# Shaping an antibody against a bacterial winged helix-turn-helix protein

The starting design is an antibody Fv resting mainly against the helices of a bacterial winged helix-turn-helix protein.

Target: MNLSLITREAVLAAMAECDHVGRDRFLEIYGFERARRYVLRHDGVHYDSKAIIGVAHRYVTGHPLTAGEFSGGRRTVGRLLTRLGFDVVTDGPR

Starting design: VH: EVQLLESGGGLVQPGGSLRLSCAASGFTFSIYAMSWVRQAPGKGLEWVSAILLLGDYIYYADSVKGRFTISRDNSKNTLYLQMNSLRAEDTAVYYCAKILNLRRGIGFWGQGTLVTVSS VL: DIVMTQSPDSLAVSLGERATINCKSSQSLFYSDHNRNLLAWYQQKPGQPPKLLIYWASKRESGVPDRFSGSGSGTDFTLTISSLQAEDVAVYYCQQSNSNTKTFGQGTKVEIK

Structure prediction before any mutation:
């Protein structure tokens, strides 16, 4: 799976979609679960980093990735988001 | 620099139709939600409609639902509002609006185009 | 729809004095997904489109003078102009972004006394 296609603009677009439809609806539409450990933080808002990357793929290729197609871990989604200039934080006991 | 240029306003009779356009430049149009907001002369602001990035989520104010259709052509960087079954109360300046961050509200507004519905 | 009600409808304030505008929503504007209140304030001068002043109830938009401040939570919000200037003569609107169907308050006209 080639996540290198994901751009900063595509991530911003996925976050904007999430903001508009709401977090739970966004996760339901695309078949993702809430992030368990690593979250994307942008403008003081926490986003489900795996879901955001999966949907960002739609803004580059026209097709979102499913939750089963890739890992949401630190070395995959976390490193990608950090390389794109985003804050990825550890969401503690919540 | 961001520009939003509305056009297509004018005088129309009740029951008539009009199509507004908003030409966008200076930003990547396809990754921003867009909206129409109107203001009747001497009155307050009224949100009309919004359309998400790829056109798959569309919302209308109750006052225009069923009569107005928002759409976008991302290949032409253009937002549209098709207005059918126009009424006198639709008389307003119509602003094109860029929704940069849905958590903030409306960050950039066009100059507006006047629609007058009168016999 | 979330109904937004501003008070007063108009306000006359002497130069250098404090102007206070209230906005009340029919439902809470606290958005738990973002842990903040999704309330914005706009300024509209005659013949111009509106301009965003305050977002998230209390954050000033870039380039907005410090004399503008927003406060409140839930259903009750306030815009304060700490020292009114001549260029602040305008109509001010609150707007909620908590719902997919956005709504504005009716506006508050601020004039110099």
């Amino acid at each position: 799976m080639n996540l290198s296609l994901i751009t900063r603009e595509a991530v911003l677009a996925a976050m904007a979609e999430c903001d508009h439809v709401g977090r739970d609806r966004f996760l339901e539409i695309y078949g993702f679960e809430r992030a368990r450990r690593y979250v994307l933080r942008h403008d003081g808002v926490h986003y489900d980093s795996k879901a955001i990357i999966g949907v960002a793929h739609r803004y580059v290729t026209g097709h979102p990735l499913t939750a089963g197609e890739f890992s949401g871990g630190r070395r995959t989604v976390g490193r990608l988001l950090t390389r794109l200039g985003f804050d990825v934080v550890t969401d503690g006991p919540r | 620099e961001v520009q939003l240029l509305e056009s297509g306003g004018g005088l129309v009779q009740p029951g008539g139709s009009l199509r507004l356009s908003c030409a966008a430049s200076g930003f990547t149009f396809s990754i921003y939600a867009m909206s129409w907001v109107r203001q009747a002369p001497g009155k307050g602001l009224e949100w009309v409609s919004a359309i998400l990035l790829l056109g798959d989520y569309i919302y209308y104010a109750d006052s225009v639902k069923g009569r107005f259709t928002i759409s976008r052509d991302n290949s032409k960087n253009t937002l549209y509002l098709q207005m059918n079954s126009l009424r006198a109360e639709d008389t307003a300046v119509y602003y094109c609006a860029k929704i940069l961050n849905l958590r903030r509200g409306i960050g950039f507004w066009g100059q507006g185009t006047l629609v007058t519905v009168s016999s | 729809d979330i109904v937004m009600t501003q008070s007063p409808d108009s306000l006359a304030v002497s130069l250098g004095e404090r102007a206070t505008i209230n906005c009340k929503s029919s439902q809470s504007l606290f958005y738990s997904d973002h842990n903040r209140n999704l309330l914005a304030w706009y300024q509209q001068k005659p013949g111009q489109p509106p301009k965003l002043l305050i977002y998230w109830a209390s954050k000033r938009e870039s380039g907005v003078p410090d004399r503008f401040s927003g406060s409140g939570s839930g259903t009750d919000f306030t815009l304060t102009i700490s020292s009114l200037q001549a260029e602040d003569v305008a109509v001010y609107y609150c707007q909620q972004s908590n719902s997919n169907t956005k709504t504005f308050g009716q506006g508050t006209k601020v004039e110099i006394k």

Binder residues carry H: (heavy) or L: (light), numbered sequentially along each chain; target residues have no prefix. All structures and binding effects are computed, with no experimental test.

CDR-H2 lies across helical residues A13, E17, H20, V21, R58 and Y59. CDR-H3 meets D19 and H20, and CDR-H1 reaches E9. The light chain covers D19, loop residue D43 and strand residue V45.

## H:Y57S/L:Y31F

Suppose these substitutions were present. Would the antibody bind more poorly? Yes, the prediction is poorer, with no reliable pose. Serine probably cannot replace the H:Y57 ring against E17 and V21, though L:Y31, brushing D19 and G22, also loses its hydroxyl.

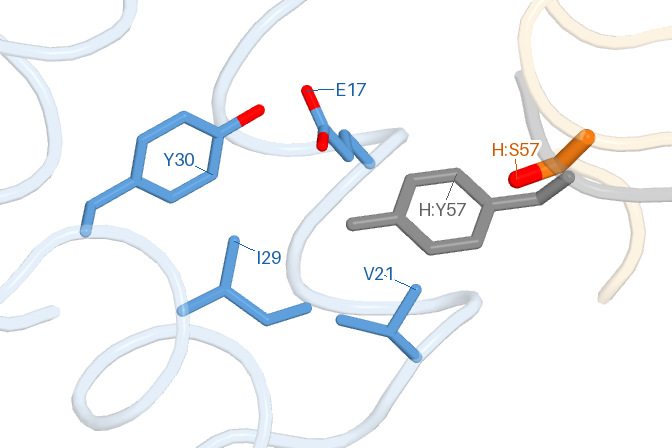
H:Y57S near E17 and V21, with the old side chain gray, the new orange and target residues blue. These views use one predicted model apiece and draw its polar contacts as dashes; the description keeps to bonds found in a majority of the models.

## H:T28S/H:L52G/H:L53K/L:R36P

Keep or toss? Toss; predicted binding worsens greatly, and docking becomes uncertain. The leucines lay against H20, A13 and Y59, and L:R36 hydrogen-bonded to the D43 backbone. Removing this support probably matters more than trimming H:T28, which only grazed E9.

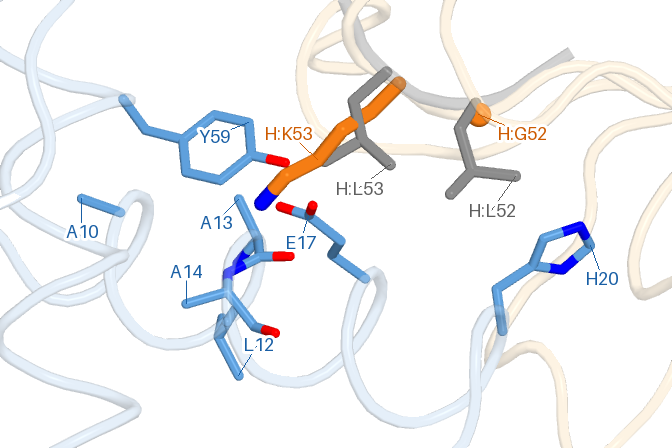
H:L53K/H:L52G near A13, H20 and Y59, overlaid on the earlier design's pose.

## H:L52I/L:D33L

Would this variant bind more weakly than the running best, or more strongly? More weakly, in the model. Isoleucine still meets H20, but neighboring H:L53 loses A13, perhaps because branching near the backbone adjusts the loop. L:L33 gives up aspartate's faint contact with G22, R23 and V45.

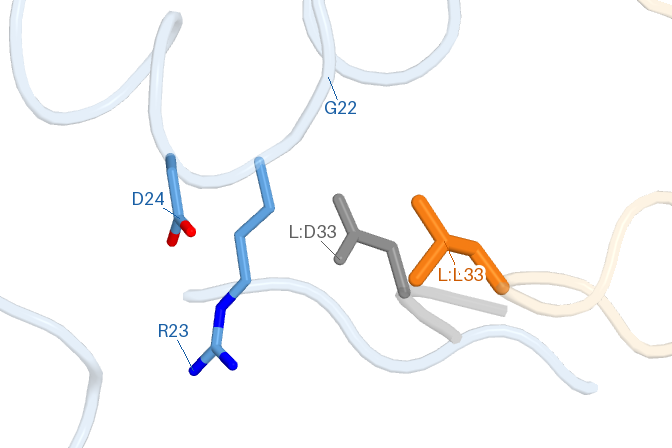
L:D33L beside G22, R23 and D24.

## H:Y59V/L:Y31P

How does predicted affinity change here? It falls sharply, leaving no dependable pose. Valine offers H20 much less surface than tyrosine did, and proline may distort CDR-L1 beside D19.

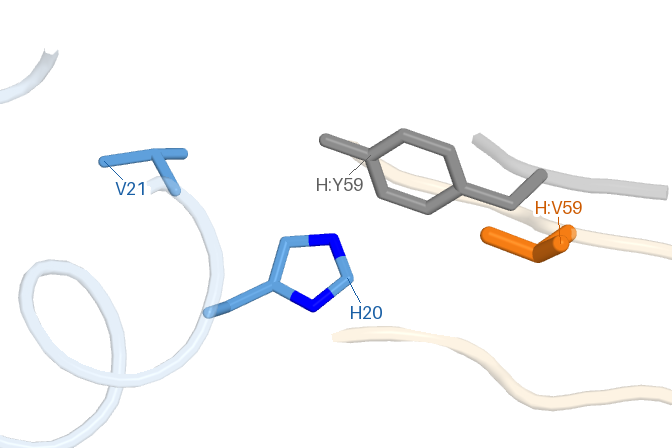
H:Y59V beside H20 and V21.

## H:D56G/H:L102F

Would these substitutions make a poorer binder? No, a better one is predicted, and it becomes the running best. H:F102 keeps leucine's contact with H20, now offering an aromatic face. Glycine sacrifices a salt bridge to R58 but removes a negative charge near E17. Elsewhere, H:T28 gains a hydrogen bond to E9, H:I31 reaches Y59 and H:L53 meets E17. Either substitution could be responsible.

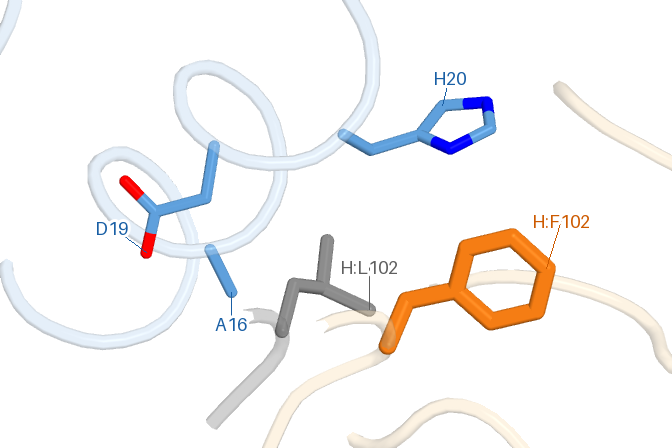
H:L102F beside A16, D19 and H20.

## H:L53I/H:R103Y

Is this pair worth keeping? No; modeled binding is far worse, with no settled pose. H:R103 hydrogen-bonded to the D19 and H20 backbone, an arrangement tyrosine is unlikely to reproduce. Isoleucine may also disturb the fit H:L53 had against E17 and Y59.

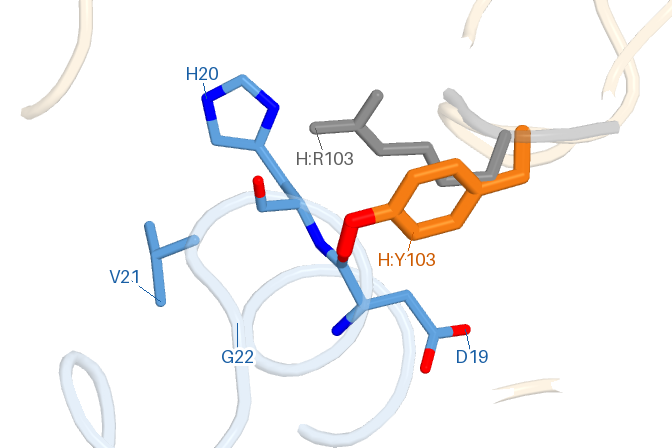
H:R103Y beside D19, H20, V21 and G22.

## H:T28E/H:I31A/H:Y57G/L:N100A

Weaker or stronger than the running best? Much weaker, the model suggests, and its placement is unclear. Glutamate puts a like charge where H:T28 bonded to E9, alanine shortens the contact with E9 and Y59, and glycine removes the ring covering E17, H20 and V21. L:N100 only skimmed H20.

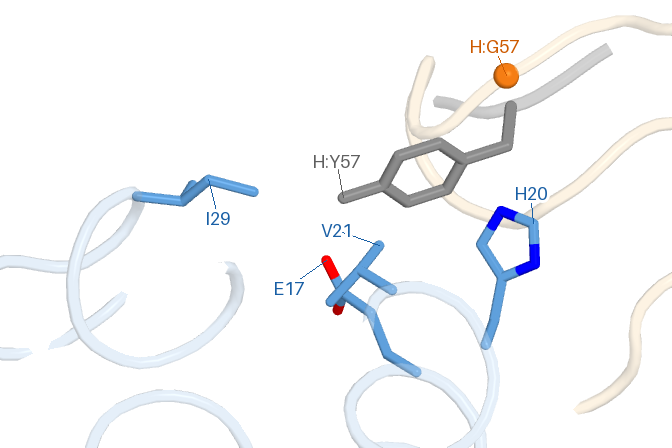
H:Y57G near E17, H20 and V21, overlaid on the earlier design's pose.

## H:Y59I/H:F102Y/H:R103G/L:H34F

What happens to predicted affinity? It falls, and the pose shifts. H:I59 and L:F34 retain their packing but cannot hydrogen-bond to H20 and D19, respectively, while H:G103 loses touch with the target. H:Y102 leaves H20 for D43 and V45, and H:T28 and H:I31 release E9. Fresh CDR-H2 contacts apparently fail to compensate.

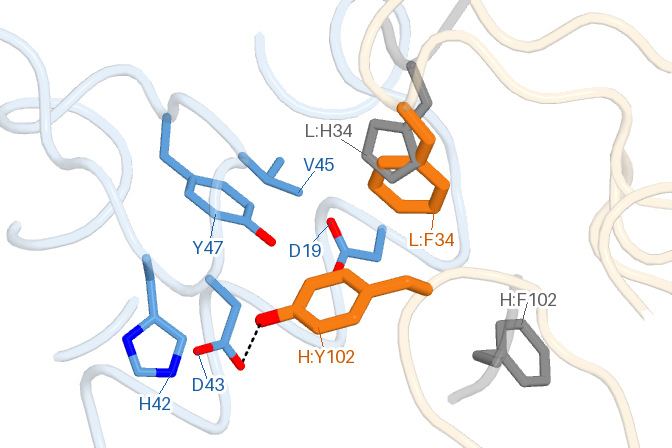
H:F102Y/L:H34F near D19, D43 and V45, with the old binder overlaid on the new pose.

## H:L52T/H:R104K

Suppose we make these substitutions. Does binding suffer? Yes, by prediction. H:K104 forms a salt bridge with D43, which arginine only brushed, but the smaller H:T52 scarcely reaches H20. The recently gained contacts with E9, Y59 and E17 also vanish. A new salt bridge need not repay lost packing.

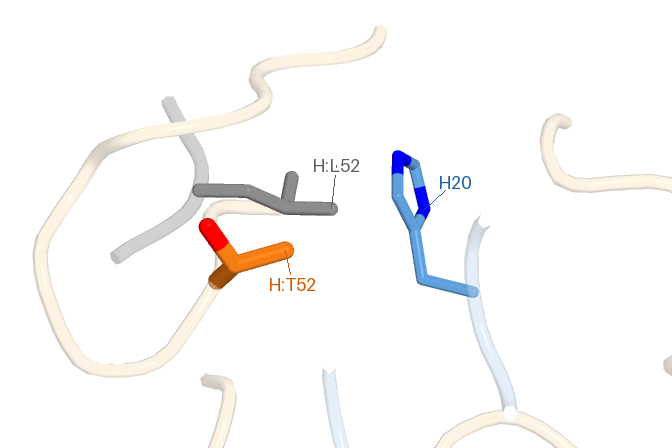
H:L52T beside H20.

## H:L53P/H:L54F

Keep or toss this CDR-H2 pair? Keep; predicted binding improves greatly, giving a new running best. Proline retains Y59 but leaves E17, while H:F54 lies against E17 and H20 instead of leucine's R58 and Y59. H:Y57 loses E17, and H:R103 stops packing against D19. Contacts alone do not explain the gain; proline may steady the loop while phenylalanine buries more surface.

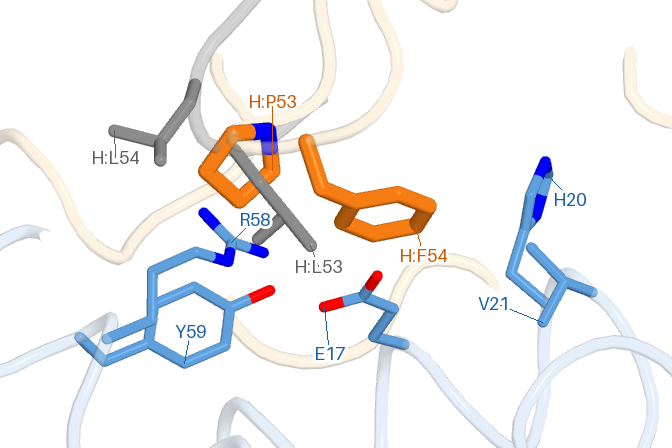
H:L54F/H:L53P near E17, H20, R58 and Y59, with the old binder overlaid on the new pose.

## H:Y32S/H:F54D/L:Y31S/L:R36N

Would this variant bind more weakly or more strongly? Far more weakly, as computed, without a trustworthy pose. Aspartate replaces the ring beside acidic E17, inviting repulsion. The shorter H:S32 and L:N36 probably miss the hydrogen bonds to E9 and the D43 backbone. L:Y31 had only slight contact with D19.

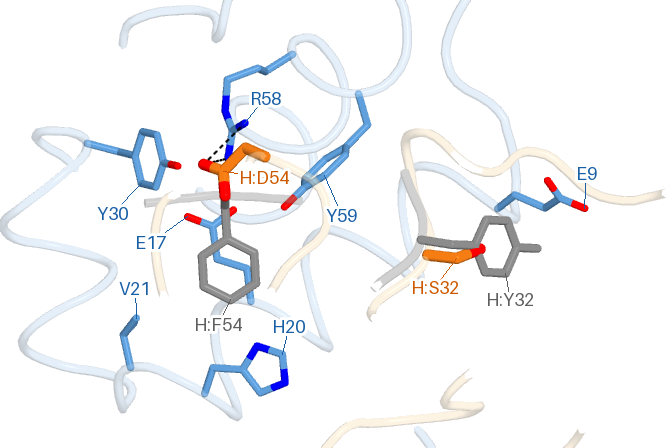
H:F54D/H:Y32S near E9, E17 and H20.

## H:L52F/H:G56D/L:K59R/L:K102Y

Where does predicted affinity go? It rises, and this variant becomes the running best. H:F52 brings another ring to H20. H:D56 restores the R58 salt bridge despite nearby E17, so the earlier gain does not show that glycine is preferable. H:F54 switches to R58 and Y59, and H:R103 packs against D19 again. L:R59 just grazes D43, and L:Y102 makes no lasting contact, so the heavy-chain substitutions seem the likelier contributors.

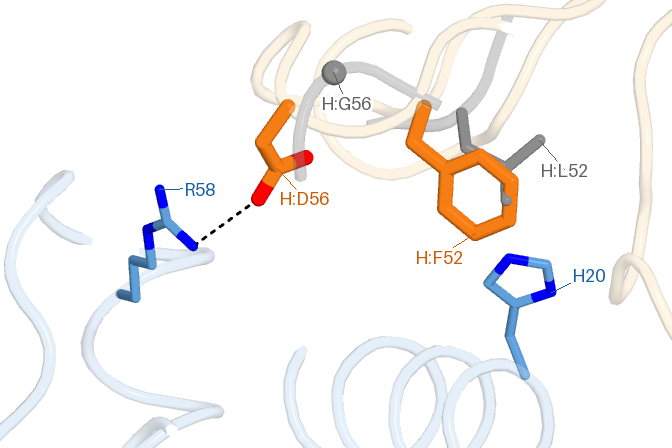
H:L52F/H:G56D beside H20 and R58.

## H:Y57L/L:N100R

Would this pair make a poorer binder? Yes, according to the model. Leucine only brushes V21, where tyrosine sat firmly, and H:Y32 loses its bond to E9. L:R100 touches H20 as faintly as asparagine did. Hydrophobicity alone seems insufficient at H:57.

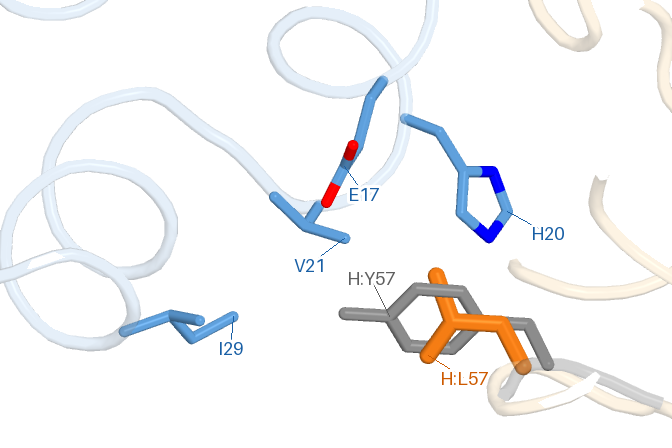
H:Y57L near E17, H20 and V21.

## H:T28R/H:Y57N/H:Y59N/H:F102Y

Should these be kept or tossed? Tossed; expected binding is much worse. H:R28 gains a salt bridge with E9, but the asparagines hardly reach H20 and V21, and H:Y102 leaves H20 for H42. H:Y32 and H:N101 lose their bonds to E9 and D19. Stripping rings from around H20 probably outweighs the new polar contacts.

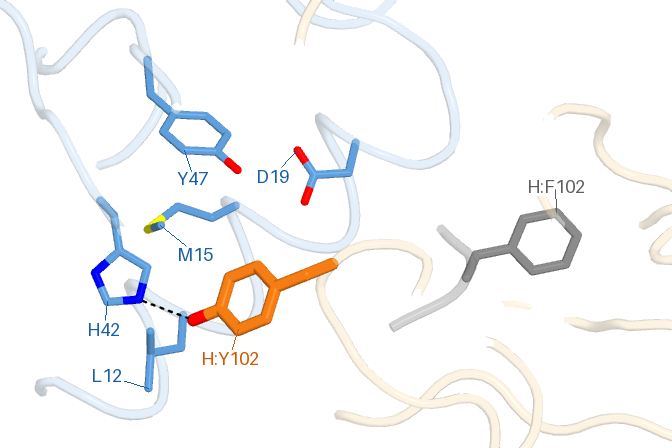
H:F102Y near D19 and H42, with the old binder overlaid on the new pose.

## H:Y32F/H:Y59W/H:F102Y/L:Y31G

Is this variant weaker or stronger than the running best? Much weaker, by prediction. H:W59 and H:Y102 both lie against H20, but the hydrogen bond from H:Y59 is gone. H:F32 and H:T28 lose E9, and L:G31 loses tyrosine's bond to the D19 backbone. The tyrosine hydroxyls appear to matter alongside their rings.

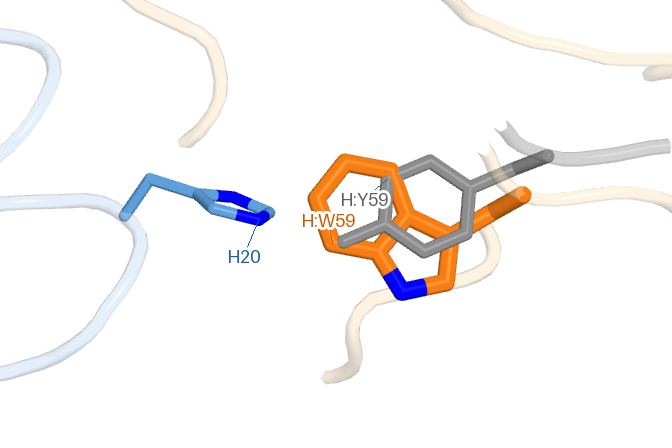
H:Y59W beside H20.

## H:F54N/L:H34Y

How does predicted affinity respond? It drops steeply. L:Y34 preserves histidine's contacts with D19 and V45, although L:R36 loses the D43 backbone. H:N54 leaves Y59 and barely reaches R58, making the missing phenylalanine the likelier cause.

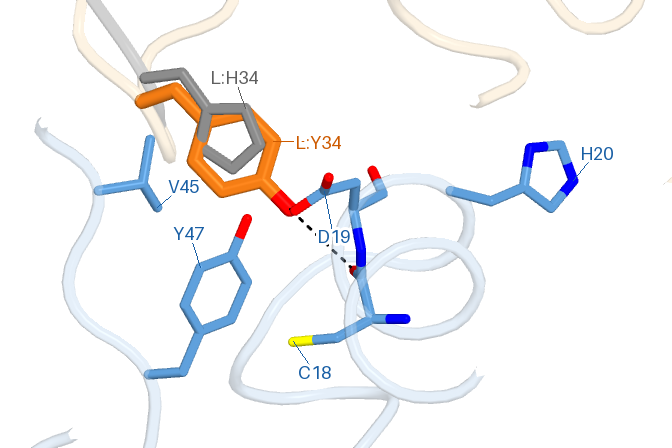
L:H34Y beside D19, H20 and V45.

## H:F52T/H:Y59N

Suppose both rings were replaced this way. Would binding be poorer? Yes, far poorer in the model, and the pose shifts. Both smaller residues still contact H20, with asparagine retaining a hydrogen bond. But H:F102 moves from H20 toward M15 and H42, and H:Y32 and H:N101 lose their bonds to E9 and D19. The rings may hold the whole interface in register.

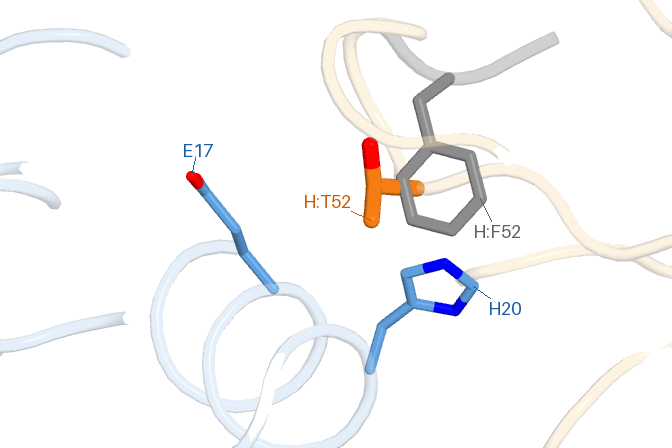
H:F52T beside E17 and H20.

## What the target wants

The overall best carries H:L52F/H:L53P/H:L54F/H:L102F/L:K59R/L:K102Y, with H:D56 restored. Its interface is confidently modeled, and its predicted binding is far better than at the start.

Final design: VH: EVQLLESGGGLVQPGGSLRLSCAASGFTFSIYAMSWVRQAPGKGLEWVSAIFPFGDYIYYADSVKGRFTISRDNSKNTLYLQMNSLRAEDTAVYYCAKILNFRRGIGFWGQGTLVTVSS VL: DIVMTQSPDSLAVSLGERATINCKSSQSLFYSDHNRNLLAWYQQKPGQPPKLLIYWASRRESGVPDRFSGSGSGTDFTLTISSLQAEDVAVYYCQQSNSNTYTFGQGTKVEIK

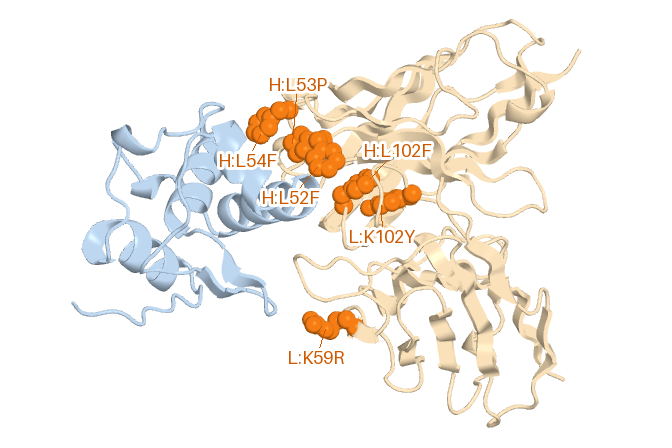
The whole final complex, with the target pale blue, the binder pale orange and side chains differing from the start as orange spheres.

Every variant combined substitutions, so individual preferences are inferences. The predictions favor aromatic packing around H20 from H:F52, H:Y59 and H:F102, with H:Y57 covering V21. They also favor H:P53 against the target's Y59 and H:F54 against R58 and Y59, while H:D56 can pair with R58.

Around this core, the predictions favor well-placed hydrogen bonds: H:T28 and H:Y32 to E9, H:N101 and L:H34 to D19, and H:R103, L:Y31 and L:R36 to the backbone at H20, D19 and D43, respectively. H:I31 and L:W56 add packing at the edges.

They argue against small or polar replacements for the core rings, tyrosine at H:102, new acidic residues facing E9 or E17, and trading packing near H20 for a peripheral salt bridge.